# Replacing side chains in an antibody Fv against an ArsR family regulator

The starting design was an antibody Fv directed at an ArsR family transcriptional regulator from Actinomycetes. All structures and outcomes here were computed, not measured, and real binding may differ.

Target sequence: MAPVADLHTVLQALADPVRLEMVRRLAAGGDGPVRCSALYDGVSKSTASHHFKTLREAGITRRSYVDGVVHHTLRRDELEEALPGVVTSIVTALD

Starting design: VH: QVHLQQSGAELLRPGTSVKMSCKASGYTFTDHDIGWTKQRPGHGLEWIGDIYPLTGMVNYNEKFKGKATLTADKSSSTAYMQFSSLTSEDSAIYYCAREFKRGSRRITMAYWGQGTSVTVSS VL: DIILTQDELSNPVTSGESVSISCRSSKSLLNLNGTYRLNWFLQRPGQSPQLLIYLASNRFSGVSDRFSGSGSGTDFTLEISRVKAEDVGVYYCQQNHGLQTTFGGGTKLEIK

Predicted complex (target, then binder):
């Protein structure tokens, strides 16, 4: 699992309206994994895949499988440890 | 002045589909979500989903996934909702509404269209 | 899904009286920013819904100060002072905490 990226990379990963909305939905879904299809309705699978890759490579999310279905989780504790207050403040502003 | 003009009443047969429209004016169409709400006679309000016209992203009520399809056309400032496989349970008034925001904080639907009546006759 | 329960008013209300309408949530509606995502709408006969109160206690623009909202956690109240004929209709609470928006069943206000 990739480490949380530096601040610049994390901010770049969040500076997109689709990715910001994906993060909002992950935050609203609580601490557990969120089914991939719940995060991208209305956007093509290929576009969504690119956005998930960007979030994952920045260390913002992790991917998992639950019964063979792709899920995503916001890495809240790791993000707060690496970048105190940054993602928490953004999630709060989106709330 | 924010205004949402919805398409006219529909009379449809079971098993068909319907696509209704919500034309927005008085604001920048891509800046705000459009939500859709169902109201059956004698029943309350039921949220269907919201669309963000800038990105096309939709957040559906799970009950309506596969049933409802929300789209937006930026060039005409018009949101659309399509229902498939119509049954008598789909006979209702359908409202579109525009989101109210405080700064960047999204609140709820505040500006409502007049509603589209859909009747599905057997 | 979060279930919102609204009680019926036991009797029609006399014009000029105050009335309280309750809304109970199956789950806390507290957001990270310390607000409650509970909103109130009025639907008058033959009309579209209109927003009255947002985030539990804030009046929407143009809404009379006779309307006030309060509550926290799972229990919320809409207060209507000096009820007028124009207040007749169905009052809905709505939550948009999380990904799934739900409405309460509605509370009908009638004047005798």
């Amino acid at each position: 699992m990739a480490p949380v990226a530096d601040l610049h990379t994390v901010l770049q990963a969040l500076a997109d309206p689709v990715r910001l909305e994906m993060v909002r939905r992950l935050a609203a879904g609580g601490d557990g994994p969120v089914r991939c299809s719940a995060l991208y309705d209305g956007v093509s699978k290929s576009t969504a895949s690119h956005h998930f890759k960007t979030l994952r490579e920045a260390g913002i999310t992790r991917r998992s499988y639950v019964d063979g279905v792709v899920h995503h989780t916001l890495r809240r504790d790791e993000l707060e440890e690496a970048l105190p207050g940054v993602v928490t403040s953004i999630v709060t502003a989106l709330d | 002045q924010v205004h949402l003009q919805q398409s006219g009443a529909e009379l449809l047969r079971p098993g068909t589909s319907v696509k209704m429209s919500c034309k927005a004016s008085g604001y920048t169409f891509t800046d705000h979500d459009i939500g859709w709400t169902k109201q059956r006679p004698g029943h309350g309000l039921e949220w269907i989903g919201d669309i963000y016209p800038l990105t096309g992203m939709v957040n559906y009520n799970e009950k309506f996934k596969g049933k409802a399809t929300l789209t937006a056309d930026k060039s005409s400032s018009t949101a659309y909702m399509q229902f498939s496989s119509l049954t008598s349970e789909d006979s209702a008034i359908y409202y579109c509404a525009r989101e109210f925001k405080r700064g960047s904080r999204r609140i709820t639907m505040a500006y409502w269209g007049q509603g589209t009546s859909v009747t599905v006759s057997s | 899904d979060i279930i919102l329960t609204q009680d019926e008013l036991s009797n029609p209300v006399t014009s000029g009286e105050s009335v309280s309408i309750s809304c109970r949530s199956s789950k806390s509606l507290l957001n990270l920013n310390g607000t409650y995502r509970l909103n109130w709408f009025l639907q008058r006969p033959g009309q579209s819904p209109q927003l009255l109160i947002y985030l539990a206690s804030n009046r929407f623009s143009g809404v009379s100060d006779r309307f006030s909202g309060s509550g926290s956690g799972t229990d919320f109240t809409l207060e209507i002072s000096r009820v007028k004929a124009e207040d007749v209709g169905v009052y809905y609470c709505q939550q948009n905490h999380g990904l799934q928006t739900t409405f309460g069943g509605g509370t009908k206000l009638e004047i005798k």

Numbering is sequential along each chain. Binder residues are marked VH or VL, and all others belong to the target.

In the starting model, CDR-H2 laid VH Leu54, VH Thr55 and VH Met57 across the target helix bearing Pro17, Val18 and Glu21. The VH Val58 backbone hydrogen-bonded to Arg25 and to the backbone of Asp41, a loop residue that also met VH Tyr60 and formed a salt bridge with VH Lys65. In CDR-H3, VH Arg106 paired with Glu21 beside the like-charged Arg24. CDR-L1 gathered around the terminal Asp95, while VL Leu99 in CDR-L3 rested against Arg25 and Ala28.

1. The predicted consequence of VH T55D with VL G98A/L99I was greatly weakened binding. The mutant could not be placed reliably, so its contacts were unknown. A charge beside nonpolar Pro17 and Val18 may have been costly, as may the reshaping of CDR-L3 near Arg25 and Ala28.

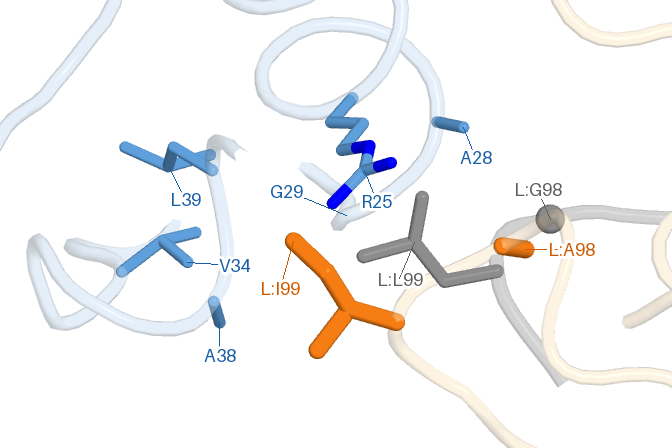
VL G98A/L99I near target Arg25 and Ala28, with old side chains gray, new ones orange and target residues blue. In every panel, a dashed line is a polar contact in that particular model; some don't hold up in repeat predictions, and the text doesn't count them.

2. VL N33R, when placed in the starting design, shifted predicted binding favorably, and this mutant became the running best. The asparagine had hydrogen-bonded to the Asp95 backbone. The arginine lay against Thr92 and Asp95 and bonded to the Ala93 backbone, while VH Arg105 gained a bond to the Asp95 backbone. A long, positive side chain probably suited the exposed carbonyls and negative charge at this helix end.

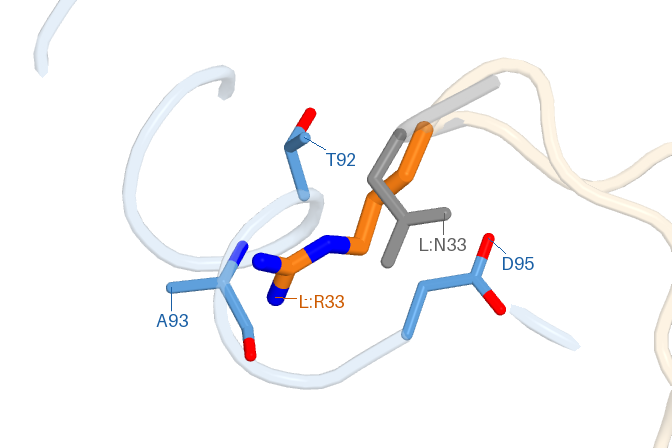
VL N33R beside target Thr92, Ala93 and Asp95.

3. It was VL H97Y that was evaluated next, and the mutant was predicted to bind about as tightly as the running best. Neither residue held a lasting target contact from this CDR-L3 position. Elsewhere, VH Glu62 gained a salt bridge with Arg35, but VH Lys65 also neared that positive charge and VL Arg33 slipped off Asp95. The replacement was not kept.

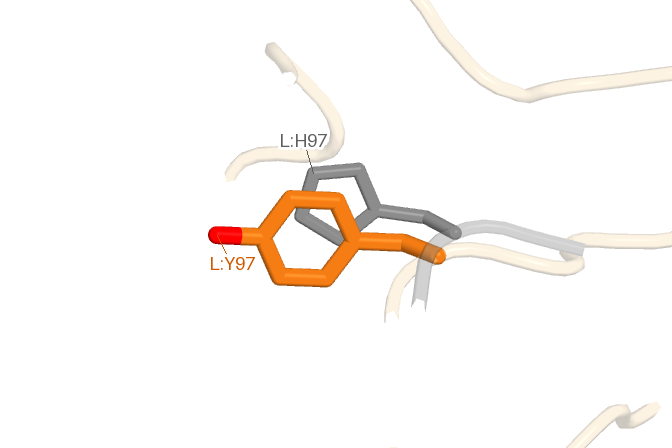
VL H97Y, with no target residue near enough to be drawn.

4. The expected effect on affinity of VH T55W/G56T with VL L32S/L99Q was strongly detrimental. VH Trp55 left Pro17 and reached Val43, Thr47 and His51, VH Thr56 met Asp41, VL Ser32 bonded to Asp95, and VL Gln99 bonded to the Arg25 and Ala28 backbones. However, the Fv shifted, and Asp41 lost its backbone pairing with VH Val58 and its contact with VH Tyr60. Those losses may have outweighed the new contacts.

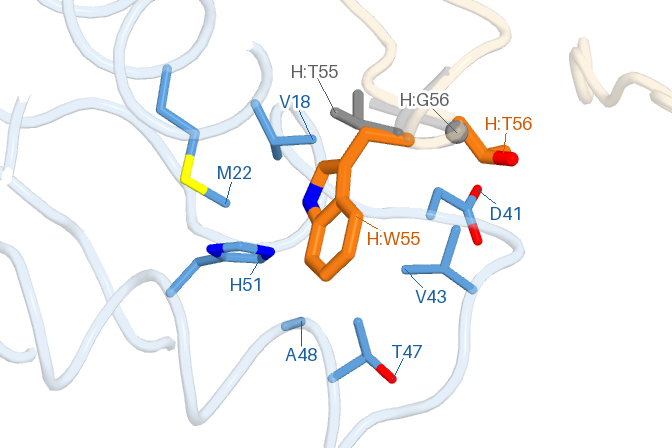
VH T55W/G56T near target Val18, Asp41, Val43 and His51, with the old binder laid onto the new pose.

5. Introducing VH Y52E/V58P with VL L32I/R33G was predicted to lower binding sharply, and no dependable complex emerged. Proline lacks the amide hydrogen that VH Val58 may have offered to Asp41, and glycine removed the arginine's reach to Thr92 and Ala93. Either was a plausible cause, though neither was isolated.

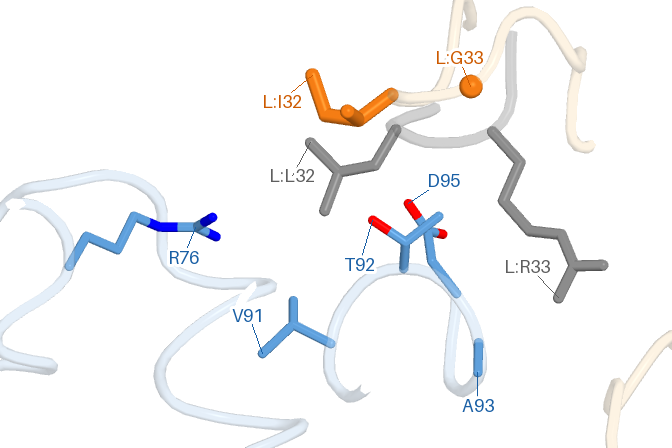
VL L32I/R33G laid onto the earlier pose, near target Thr92, Ala93 and Asp95.

6. The computed guess was that VH P53T/M57L with VL N31D left binding about unchanged, so the running best stood. VH Leu57 kept the methionine's contacts with Val18 and Glu21 and added Tyr40 and Val43, while VH Thr53 stayed clear of the target. VL Asp31 set a negative charge beside Asp95, and VL Arg33 drew away from Thr92 and Asp95. A gain at one site may have canceled a loss at the other.

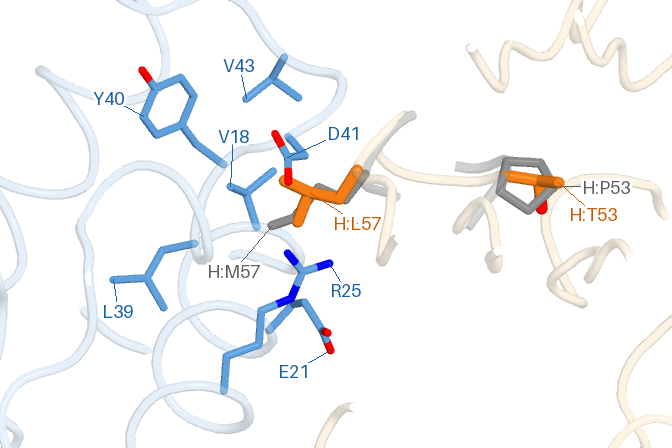
VH P53T/M57L with target Val18, Glu21, Tyr40 and Val43.

7. The modelled consequence of VH Y52F/L54F/V58T was weakened binding. VH Phe52 lost the tyrosine's faint touch on Pro17, and VH Phe54 leaned on Pro17 as the leucine had. VH Thr58 retained the valine's contacts and added a hydrogen bond to the Asp41 backbone. These contacts did not explain the decline.

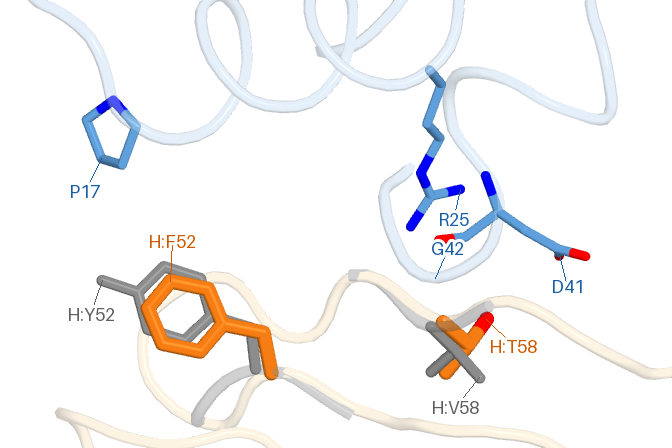
VH Y52F/V58T with target Pro17, Arg25 and Asp41.

8. VH G56F/V58T/N59Y, when placed in the running best, shifted predicted binding unfavorably. VH Phe56 only grazed Asp41 and Gly42, like the glycine, while VH Thr58 bonded to both their backbones. VH Tyr59 turned a marginal contact with Arg25 into a fuller one that included Ala38. Threonine at VH 58 had again accompanied a loss, perhaps because its hydroxyl gained too little to repay shedding water.

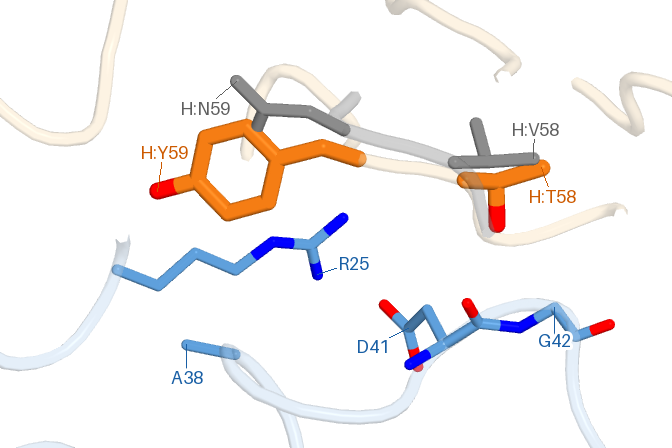
VH V58T/N59Y near target Arg25, Ala38, Asp41 and Gly42.

9. It was VH V58S with VL R33N/L99V that came next, giving a far looser predicted binder than the running best. VH Ser58 kept the backbone bonds but no longer pressed against Asp41. VL Val99 lost Ala28, and VL Asn33 gave up Thr92 and Ala93. Undoing the helpful arginine probably explained part of the drop, and the other shortened side chains may have deepened it.

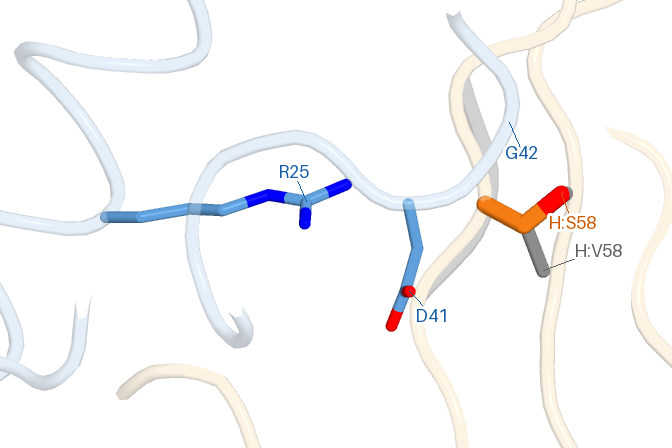
VH V58S beside target Arg25, Asp41 and Gly42.

10. The computed effect on affinity of VH M57I/N59L with VL L32V/L99F was severely detrimental. Contacts at the two VH positions hardly changed. VL Val32 lost the leucine's backbone hydrogen bond to Asp95, while VL Phe99 extended to Val34. The lost bond or a poorer fit of the new shapes could have contributed, but the size of the drop was not clearly explained.

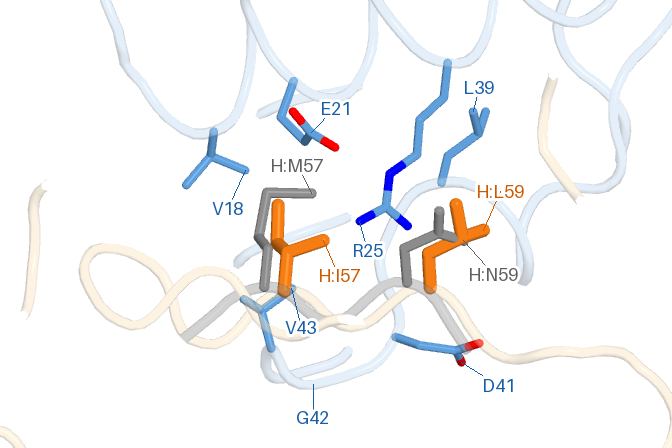
VH M57I/N59L near target Val18, Glu21 and Arg25.

11. Introducing VH R105P with VL L32V/R33Y/L99E was expected to lower binding greatly, and the mutant's position on the target was uncertain. It lacked both arginines that had bonded to the backbone at Ala93 and Asp95, and it carried a charge where leucine had covered Arg25 and Ala28. Losing positive groups around the acidic terminus was one likely cost.

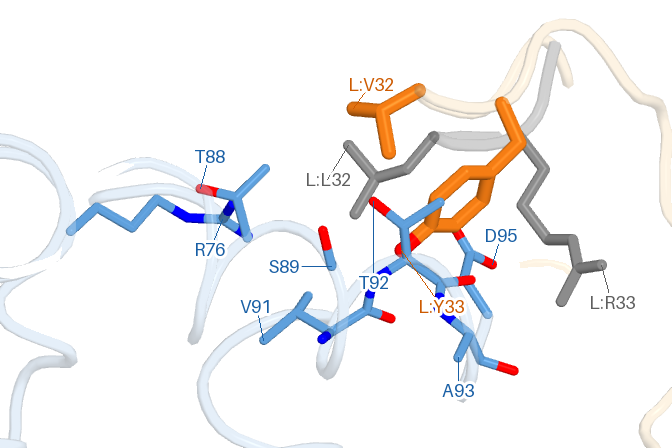
VL L32V/R33Y laid onto the earlier pose, near target Val91, Thr92, Ala93 and Asp95.

12. The model's guess was that VH L54I/G56M/V58I with VL G98Y left binding much the same, and none was carried forward. VH Ile54 let go of Pro17, VH Met56 remained peripheral, and VH Ile58 kept the backbone bonds while reaching Gly42. VL Tyr98 and VL His97 engaged Gly29, and Asp95 traded contact with VL Arg33 for a salt bridge with VL Arg37. Gains and losses apparently balanced.

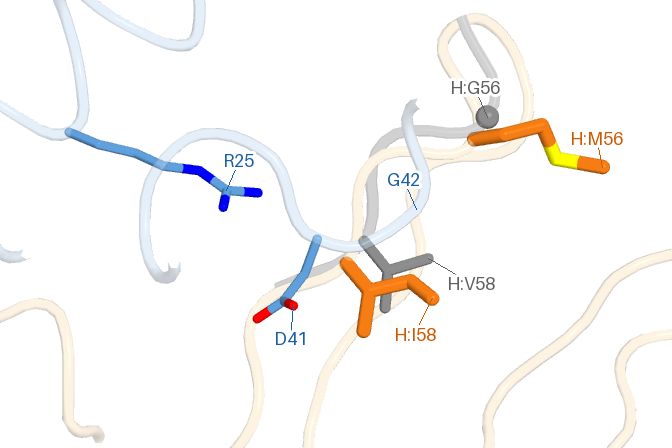
VH G56M/V58I near target Arg25, Asp41 and Gly42.

13. The predicted consequence of VH M57H/S104W/R105H/R106D was much weaker binding, with no trustworthy placement. Aspartate reversed the charge that had paired with Glu21, probably turning attraction into repulsion. The histidines may also have disturbed the contacts with Val18 and Asp95.

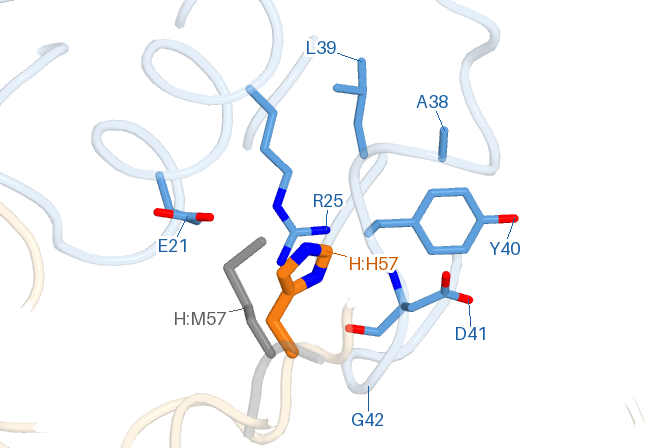
VH M57H laid onto the earlier pose, near target Glu21, Arg25 and Tyr40.

14. VL H97Y/G98Y/T101I, when placed in the running best, shifted predicted binding favorably, and all three were kept. These positions had offered only a glancing contact with Ala28. Now both tyrosines lay against Gly29, and VL Tyr97 hydrogen-bonded to the Gly29 and Gly30 backbones, while VL Ile101 stayed off the target. Glycines leave the main chain exposed, which may have suited flat rings. Since VL H97Y alone had been neutral, the gain seemed to need at least one of its companions.

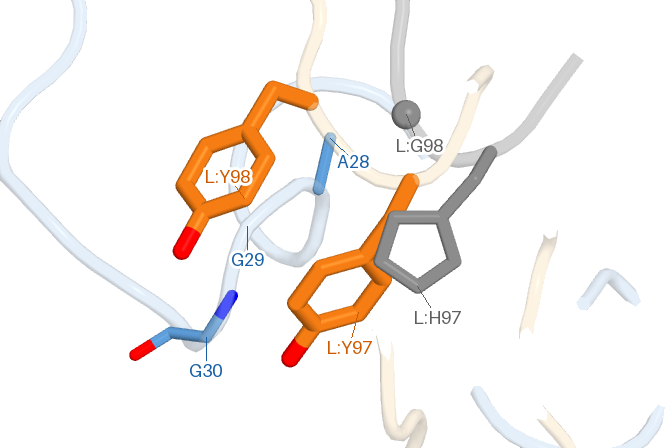
VL H97Y/G98Y beside target Ala28, Gly29 and Gly30.

15. It was VH M57L/F100W/K101R/S104G that was then evaluated, and the mutant was a tighter predicted binder than the running best, which it replaced. VH Leu57 again added Tyr40 and Val43. VH Arg101, unlike the lysine, reached Glu21 and took over the salt bridge from VH Arg106. VH Gly104 gave up the serine's bond to the Ala93 backbone, neighboring VH Arg105 settled against Leu94, and VH Trp100 made no lasting contact. Fuller nonpolar packing may have helped, but no replacement was tested alone.

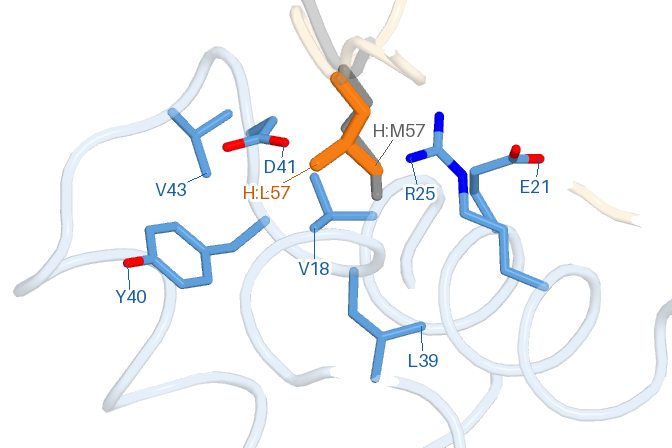
VH M57L among target Val18, Glu21, Tyr40 and Val43.

The overall best design carried VH M57L/F100W/K101R/S104G and VL N33R/H97Y/G98Y/T101I. It was predicted to bind far better than the start, with a confidently modelled interface.

Final design: VH: QVHLQQSGAELLRPGTSVKMSCKASGYTFTDHDIGWTKQRPGHGLEWIGDIYPLTGLVNYNEKFKGKATLTADKSSSTAYMQFSSLTSEDSAIYYCAREWRRGGRRITMAYWGQGTSVTVSS VL: DIILTQDELSNPVTSGESVSISCRSSKSLLNLRGTYRLNWFLQRPGQSPQLLIYLASNRFSGVSDRFSGSGSGTDFTLEISRVKAEDVGVYYCQQNYYLQITFGGGTKLEIK

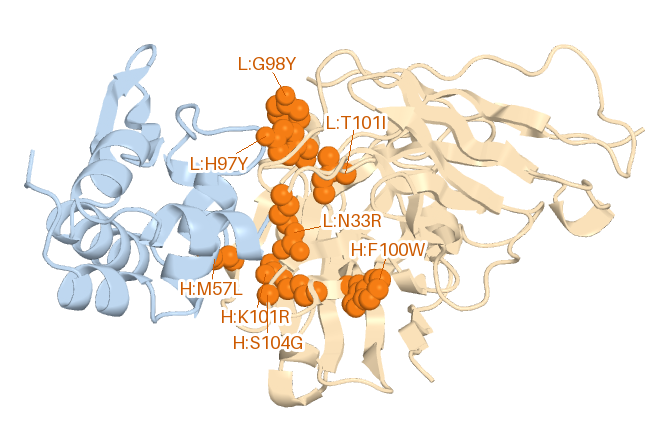
The final complex, with the target pale blue, the binder pale orange and side chains that differ from the start as orange spheres.

On the VH side, the predictions favored a nonpolar valine or isoleucine at VH 58, with its backbone bonded to Arg25 and Asp41 and supported by VH Tyr60 and VH Lys65. The best design also had leucine at VH 57 reaching Tyr40 and Val43, and a CDR-H3 arginine paired with Glu21. On the VL side, they favored arginine at VL 33 by the target's terminus, the only gain traced to a single replacement. Tyrosines at VL 97 and VL 98 covered the glycine loop, while leucines remained at VL 32 and VL 99.

The predictions disfavored mutants with a charged or bulky residue at VH 55, a polar residue or proline at VH 58, replacements of those two VL leucines, or loss of the interface arginines. Each warning came from combined replacements, so none fixed the blame on one position. Added contacts alone were no assurance of better predicted binding.